# Editing a minibinder against a legume ankyrin repeat protein

The target is a putative ankyrin repeat-containing domain-containing protein from Fabaceae, possibly just one domain of it.

Target sequence: MLDDNDITLQDMNGNTAFFIAAAAGNMKIVDLMLKINPKLPIIKGAKGCAPIQYAALQGRYKMTWHLYDETIHCFEEKDWELLFFACIYTGIYGKYY

Starting binder: MSEEEEEEFKEYLKELRKIFKKDPKLKKDSFGALLKILAQVEDPEERRKIIKAFIKQVLKKVQ

In silico complex, binder last:
């Protein structure tokens, strides 16, 4: 059973469980966690990336779209550009991170 | 993707960044629309086609 204190815990790489679920494309877990803490999308993890950016780097466009409206209101210009470039790059070049 | 195609797309992306720097609203609206479409497509080759068309349409729109 997840609660507010457990759900924001970060591993040794800075990743929350939410970050990992988003990167994996696990929509059900992501939705459950968002109901508990809607600020989870802005907690940055591996390489300073937000969950939406890492989902994009993994080529998970459905997850990226799912998180888009809630996340972009908090993005600085550089964060948005990284997200945009991740989606374009992975779609054109077929490389995933 | 051929080396020629890669260079062509790098030039398109360079021009796209210039356009979006000048028009942040177009950037947000256009990318949101693109991402919604990409979320519905599983085939990587279809995604490439969609992204290529998107870039060309944005470049055409400002000319």
């Amino acid at each position: 059973m997840l609660d507010d204190n457990d759900i924001t815990l970060q591993d040794m790489n800075g990743n929350t469980a939410f970050f990992i679920a988003a990167a994996a494309g696990n929509m059900k877990i992501v939705d459950l966690m968002l109901k508990i803490n809607p600020k989870l999308p802005i907690i940055k993890g591996a390489k300073g990336c937000a969950p939406i950016q890492y989902a994009a780097l993994q080529g998970r466009y459905k997850m990226t779209w799912h998180l888009y409206d809630e996340t972009i209101h908090c993005f600085e210009e550089k964060d948005w550009e990284l997200l945009f470039f991740a989606c374009i790059y992975t779609g054109i070049y077929g490389k995933y991170y | 993707m051929s080396e020629e195609e890669e260079e062509e797309f790098k030039e398109y992306l360079k021009e796209l960044r210039k356009i979006f720097k000048k028009d942040p609203k177009l950037k947000k609206d256009s990318f949101g629309a693109l991402l919604k479409i990409l979320a519905q497509v599983e085939d990587p080759e279809e995604r490439r086609k969609i992204i290529k068309a998107f870039i060309k349409q944005v470049l055409k729109k400002v000319q």

All structures and binding outcomes here come from computation, not measurement.

## 1. R47N and F54L

Q: What do R47N and F54L do in the binder's third helix?

A: Computed binding goes down. Arg47 rests against the target's Tyr61, which Asn47 only grazes, and Leu54 gives up the contact Phe54 makes with target Phe84. Both shorter side chains probably leave aromatic surface less covered, though their effects can't be separated. We keep the starting design.

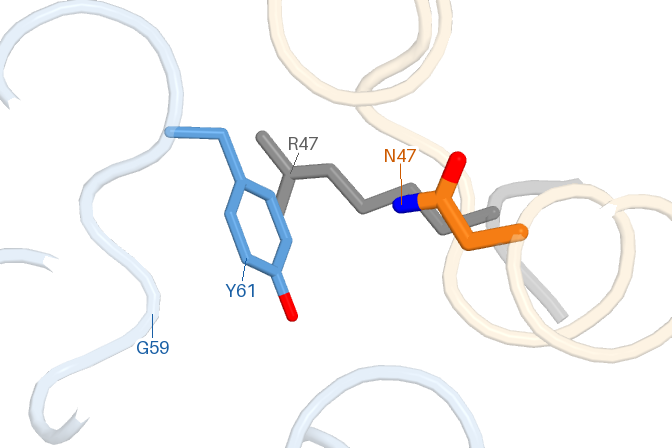
R47N near Gly59 and Tyr61, with the old side chain in gray, the new one in orange and target residues in blue. Throughout, dashed lines are the polar contacts of just the one model drawn; the discussion ignores those that don't recur across predictions.

## 2. K10Y and L16V

Q: How does the first helix take K10Y and L16V?

A: Predicted binding stays about level. Neither Lys10 nor Tyr10 engages the target consistently, and Val16 touches target Phe84 as Leu16 does, so a smaller hydrophobic residue seems adequate there. Neither edit is kept.

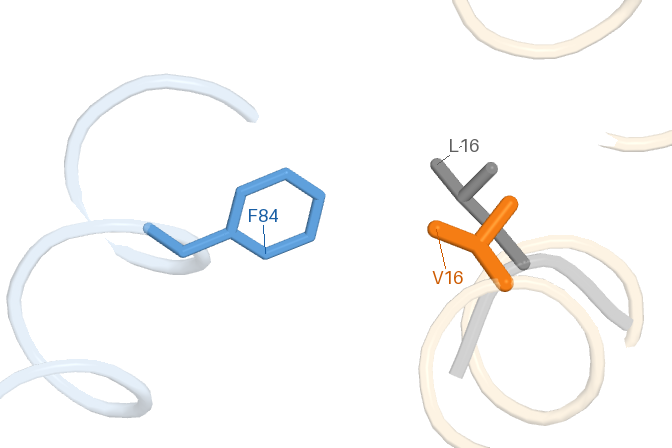
L16V beside the target's Phe84.

## 3. G32A, L35I and K36R

Q: What happens with G32A, L35I and K36R in the second helix?

A: This candidate is a better predicted binder. Ala32 settles against the target's Tyr68, which Gly32 only brushes. Ile35 lets go of Tyr68 but keeps leucine's contacts with target Tyr61, Thr64 and Trp65, while Arg36 lies against Trp65 as lysine does. Elsewhere, binder Lys27 gains a salt bridge to Glu81, and binder Ile55 reaches Ile88.

Alanine adds a methyl group and favors a helix more than glycine, which may contribute, but no edit is tested alone. All three enter the best design so far.

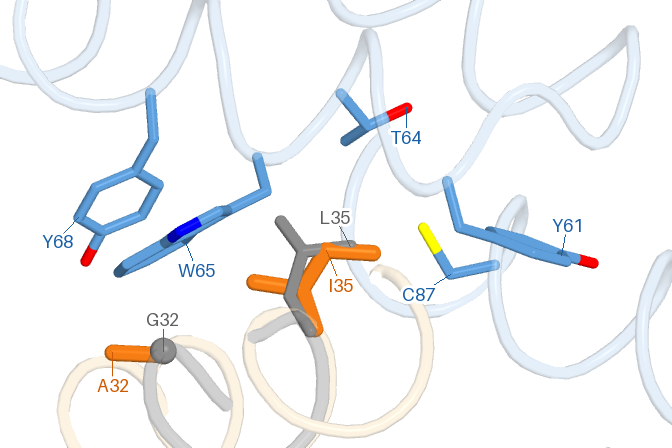
L35I and G32A with target Tyr61, Thr64, Trp65 and Tyr68.

## 4. F31V, L38T and P44Y

Q: How do F31V and L38T in the second helix fare with P44Y in the third?

A: Together they are expected to hurt. Phe31 sits among the target's Tyr68, Trp80, Leu83, Phe84 and Cys87; Val31 no longer reaches Tyr68 or Cys87. Thr38 retains leucine's contact with target Tyr61, but binder Ile35 loses it, and the Lys27 bridge to target Glu81 breaks. Tyr44 adds a hydrogen bond to the backbone of target Ile92 that proline cannot make. No single culprit is clear, and the candidate is dropped.

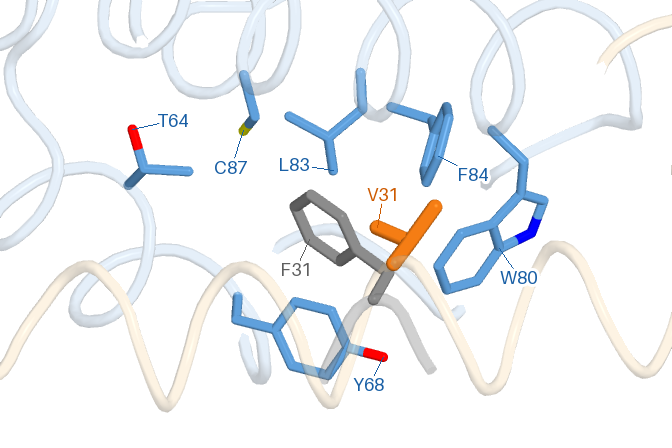
F31V among target Tyr68, Trp80, Leu83, Phe84 and Cys87.

## 5. F31D

Q: What does F31D do by itself?

A: Computed binding falls sharply. The binder can no longer be placed reliably, so there are no new contacts to read. The likely trouble is burying a charge against the target's greasy Trp80, Leu83 and Phe84, where nothing would replace the water around aspartate. Phe31 stays.

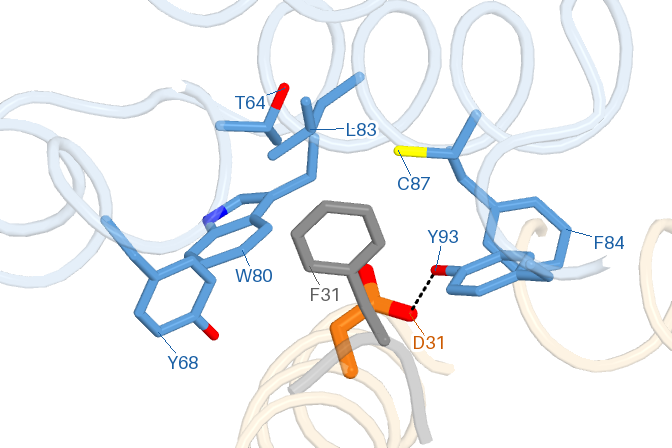
F31D with target Tyr68, Trp80, Leu83, Phe84 and Cys87.

## 6. K52L

Q: Does K52L in the third helix change the prediction?

A: Computed binding hardly moves. Lys52 and Leu52 both touch the target's Ile92, suggesting that lysine's carbon chain already does the job. Binder Glu6 picks up a hydrogen bond to target Tyr93 without evident benefit. The edit is left behind.

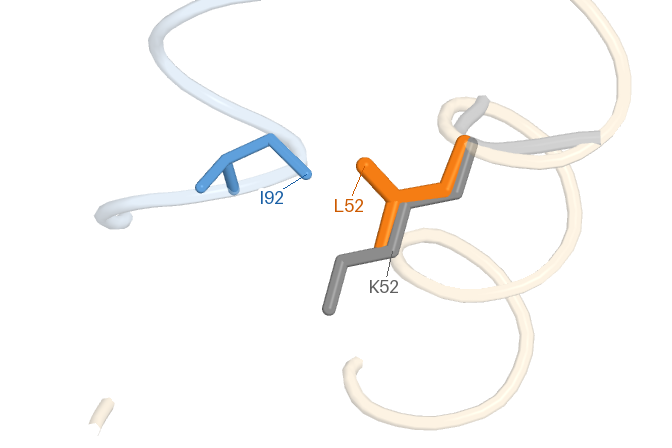
K52L next to the target's Ile92.

## 7. K10E

Q: What comes of reversing a charge in the first helix with K10E?

A: Computed binding goes up. Lys10 has no lasting partner, whereas Glu10 hydrogen-bonds to the target's Tyr89 and Tyr93 and leans against Tyr89. A carboxylate is a good acceptor for tyrosine hydroxyls, which may explain why it engages them when lysine and tyrosine do not. Glu10 joins the best design so far.

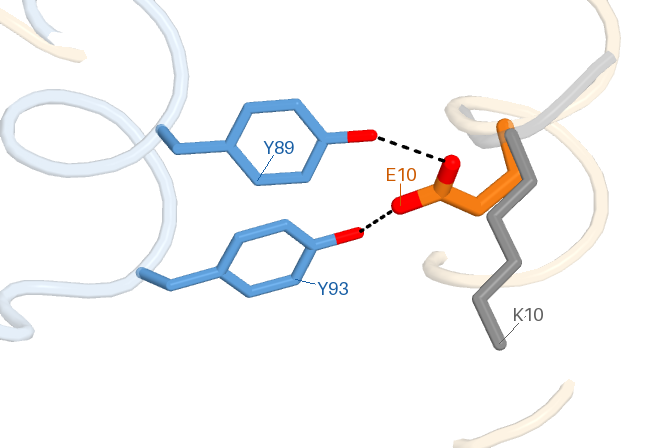
K10E with target Tyr89 and Tyr93.

## 8. E10I, F31Y and I51Y

Q: What if each helix gets an edit: E10I, F31Y and I51Y?

A: The result is a much poorer predicted binder, with no dependable placement on the target. Ile10 cannot make glutamate's hydrogen bonds, and Tyr31 brings a hydroxyl to a largely nonpolar site. Tyr51 may be too bulky where Ile51 fits against target Ile88, Gly91 and Ile92. Any of these could be responsible, and none is kept.

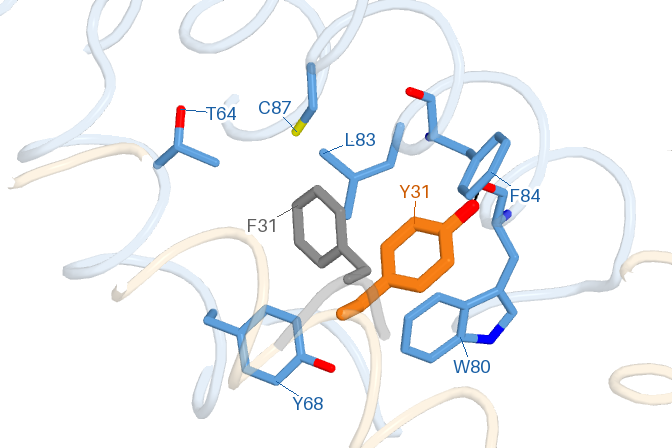
F31Y amid target Tyr68, Trp80, Leu83, Phe84 and Cys87.

## 9. F9S and I35E

Q: How does the binder respond to F9S in the first helix and I35E in the second?

A: The pair is expected to hurt badly, and the modelled complex becomes too uncertain to interpret. Phe9 normally covers the target's Ile88 and Ile92, while Ile35 meets Tyr61, Thr64 and Trp65. A tiny serine and a charged glutamate plausibly spoil both hydrophobic contacts, though their shares of the loss are unknown. Both are discarded.

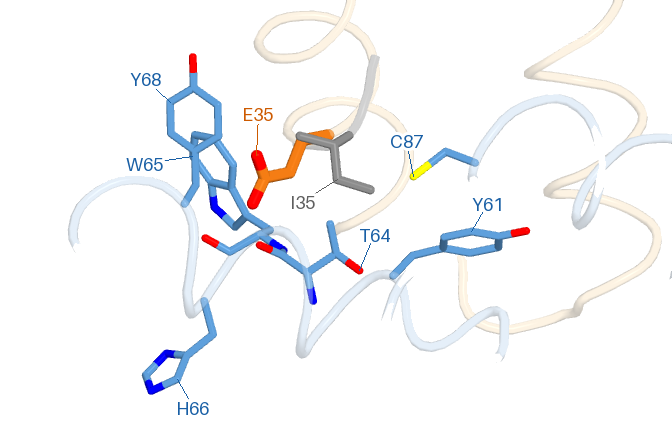
I35E, laid onto the earlier design's pose, near target Tyr61, Thr64 and Trp65.

## 10. L34V, I35T and F54W

Q: What follows from L34V and I35T in the second helix, plus F54W in the third?

A: Computed binding drops steeply, and the binder sits differently. Thr35 leaves the target's Tyr61, Thr64 and Trp65 for Trp80. Val34 and Trp54 both meet target Phe84, where their predecessors only skim Ile88 and Phe84, respectively. Binder Glu10 loses its hydrogen bond to Tyr93, and binder Arg17 its salt bridge to Glu81. These size and polarity changes may disturb how the helices fit together, so fresh contacts need not mean progress. We keep none of them.

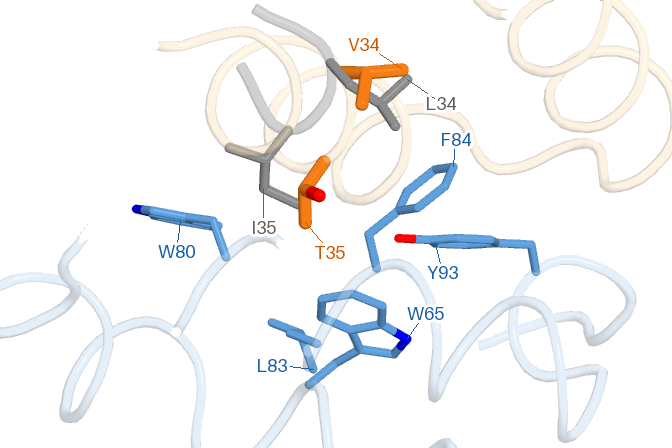
I35T and L34V, with the old binder laid onto the new pose, near target Trp65, Trp80 and Phe84.

## 11. F31Y, E42D and I55Y

Q: How does F31Y do alongside E42D in a loop and I55Y in the third helix?

A: This is a far poorer predicted binder. Of phenylalanine's target partners, Tyr31 holds only Trp80 and Phe84. Tyr55 loses isoleucine's contact with target Ile88, and binder Lys27 parts from Trp80 and Glu81. Asp42 does form a salt bridge with target Lys62, which Glu42 scarcely reaches, but that apparently cannot compensate. Both candidates containing Tyr31 fare badly, though neither isolates it. The best design so far stands.

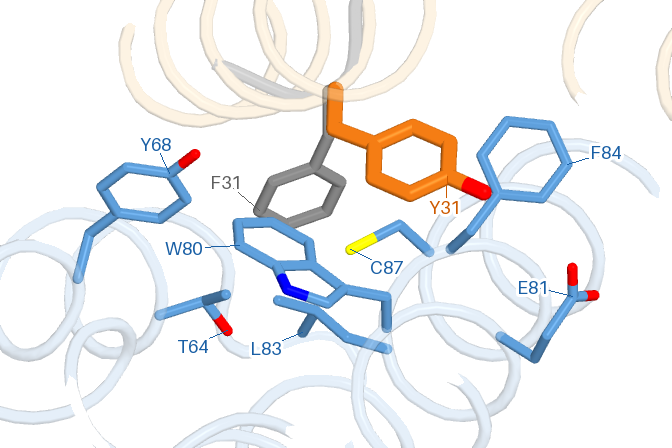
F31Y with target Tyr68, Trp80, Leu83 and Phe84.

## 12. F9W

Q: What is the effect of a larger ring in the first helix, F9W?

A: Predicted binding is essentially unchanged. Trp9 keeps phenylalanine's contact with target Ile92 but not Ile88. Binder Arg48 gains a contact with Gly91, while binder Glu10 loses its hydrogen bond to Tyr89. The site seems to tolerate the bulk without rewarding it, so Phe9 remains.

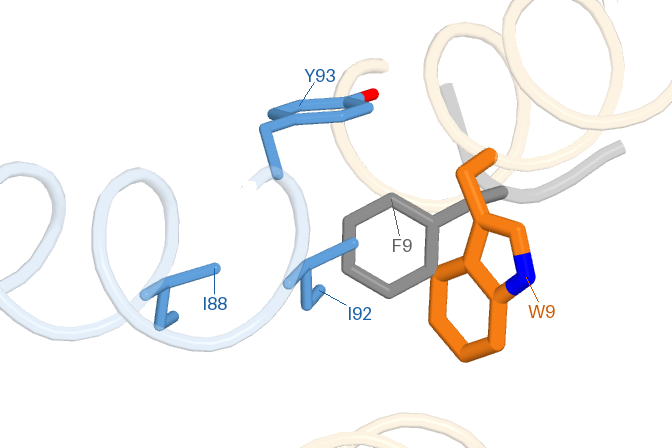
F9W beside target Ile88, Ile92 and Tyr93.

## 13. F20K

Q: What does F20K in the first helix do?

A: Computed binding goes down a long way. Phe20 lies against the target's Phe84, while Lys20 finds no stable partner. The binder moves, pulling its Phe9 off target Ile88 and breaking Glu10's hydrogen bonds to Tyr89 and Tyr93. The ring probably helps seat the whole helix, and Phe20 is retained.

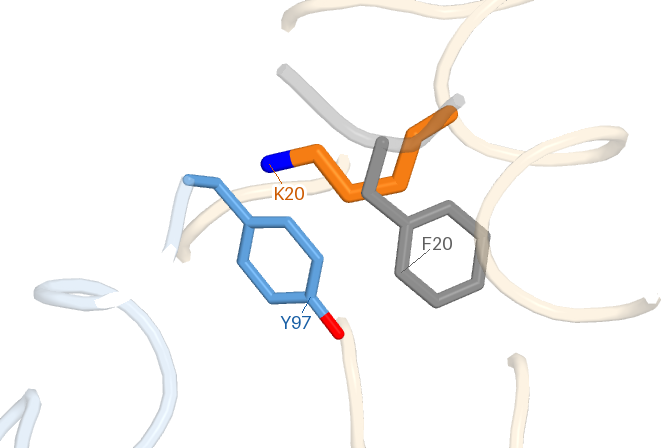
F20K, with the old binder laid onto the new pose and target Tyr97 drawn.

## 14. K27R and R36K

Q: What about exchanging basic residues in the second helix, K27R and R36K?

A: The exchange is expected to help. Arg27 keeps lysine's contacts with target Trp80 and Glu77, including the salt bridge, and trades the Glu81 bridge for contact with Phe84. Lys36, the starting residue restored, still touches target Trp65. Arginine's flat, charged tip may suit a spot where acids border aromatic rings, although K27R is not tested separately. Both edits carry forward.

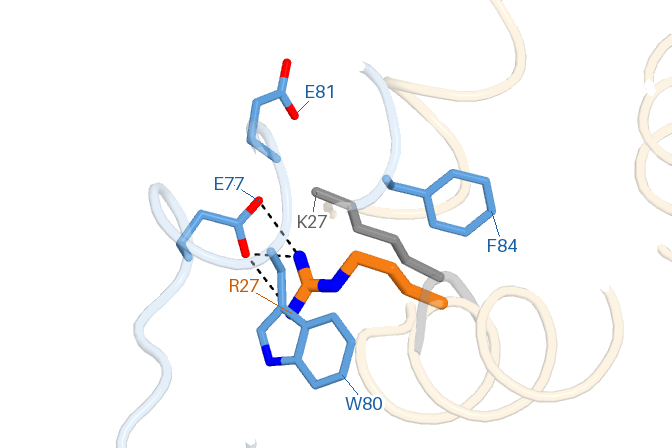
K27R among target Glu77, Trp80, Glu81 and Phe84.

## 15. F31T

Q: Where does F31T take the design?

A: Computed binding rises. Thr31 keeps phenylalanine's contacts with target Trp80, Leu83 and Phe84 but gives up Tyr68 and Cys87. Binder Arg27 now bridges to Glu81 as well as Glu77, and binder Leu16 moves from Phe85 to Phe84, while binder Ile35 loses Tyr61.

A small, uncharged side chain may let its neighbors settle better. Yet Val31 touches the same residues in a poorer predicted binder, albeit with other edits and an earlier background, so contacts alone don't explain the gain. Thr31 enters the best design so far.

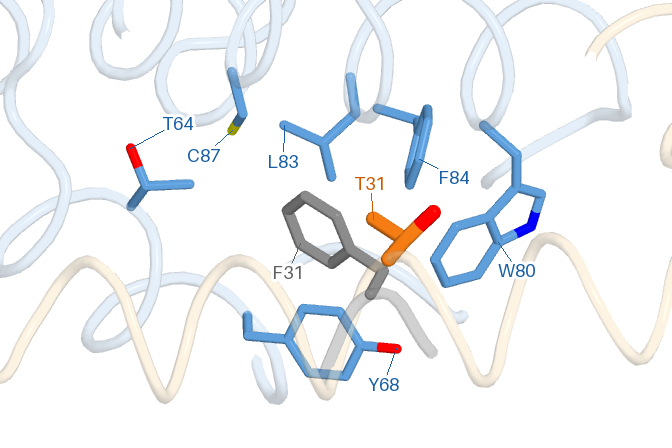
F31T with target Tyr68, Trp80, Leu83, Phe84 and Cys87.

## 16. E6Q

Q: Does removing a charge from the first helix with E6Q matter?

A: It makes little difference to computed binding. Gln6 rests against the target's Tyr93 just as Glu6 does, suggesting that this contact doesn't depend on charge. Glu6 stays.

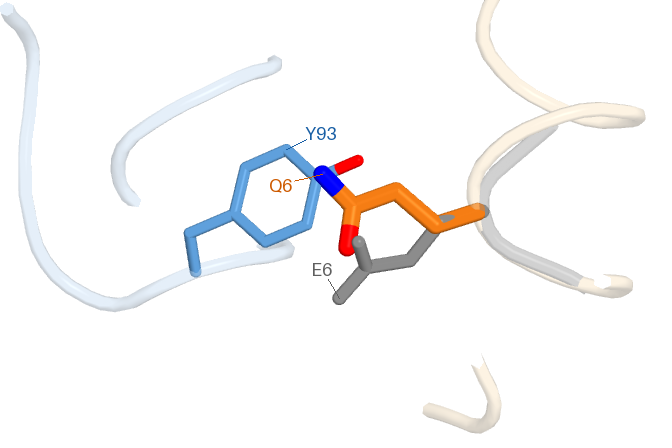
E6Q beside the target's Tyr93.

## What this target wants

Candidate 15 is the best overall. It carries K10E, K27R, F31T, G32A and L35I, and is a far better predicted binder than the start, with a confidently modelled interface.

Final binder: MSEEEEEEFEEYLKELRKIFKKDPKLRKDSTAALIKILAQVEDPEERRKIIKAFIKQVLKKVQ

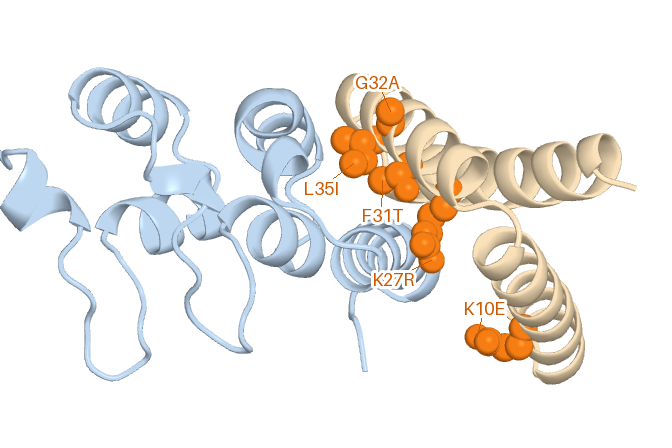
The final complex, with the target in pale blue, the binder in pale orange and side chains that differ from the start as orange spheres.

The predictions favor hydrophobic cover for the target's Phe84, Ile88 and Ile92, supplied by binder Phe9, Leu13, Phe20, Leu34, Ile51, Phe54 and Ile55. Along the binder's second helix, they favor nonpolar Ala32 against target Tyr68 and Ile35 against Thr64 and Trp65, with small, neutral Thr31 facing Trp80, Leu83 and Phe84.

Charges are favored where they find partners: binder Glu10 with the hydroxyls of Tyr89 and Tyr93, and binder Arg27 with Glu77 and Glu81. Binder positions 6, 9, 16 and 52 tolerate Gln, Trp, Val and Leu, respectively, without predicted gain.

The clearest things to avoid are aspartate at binder position 31 and lysine at 20, each strongly disfavored alone. Combined edits also caution against polar residues at 9 and 35, tyrosine at 31, 51 and 55, and shorter side chains at 47 and 54.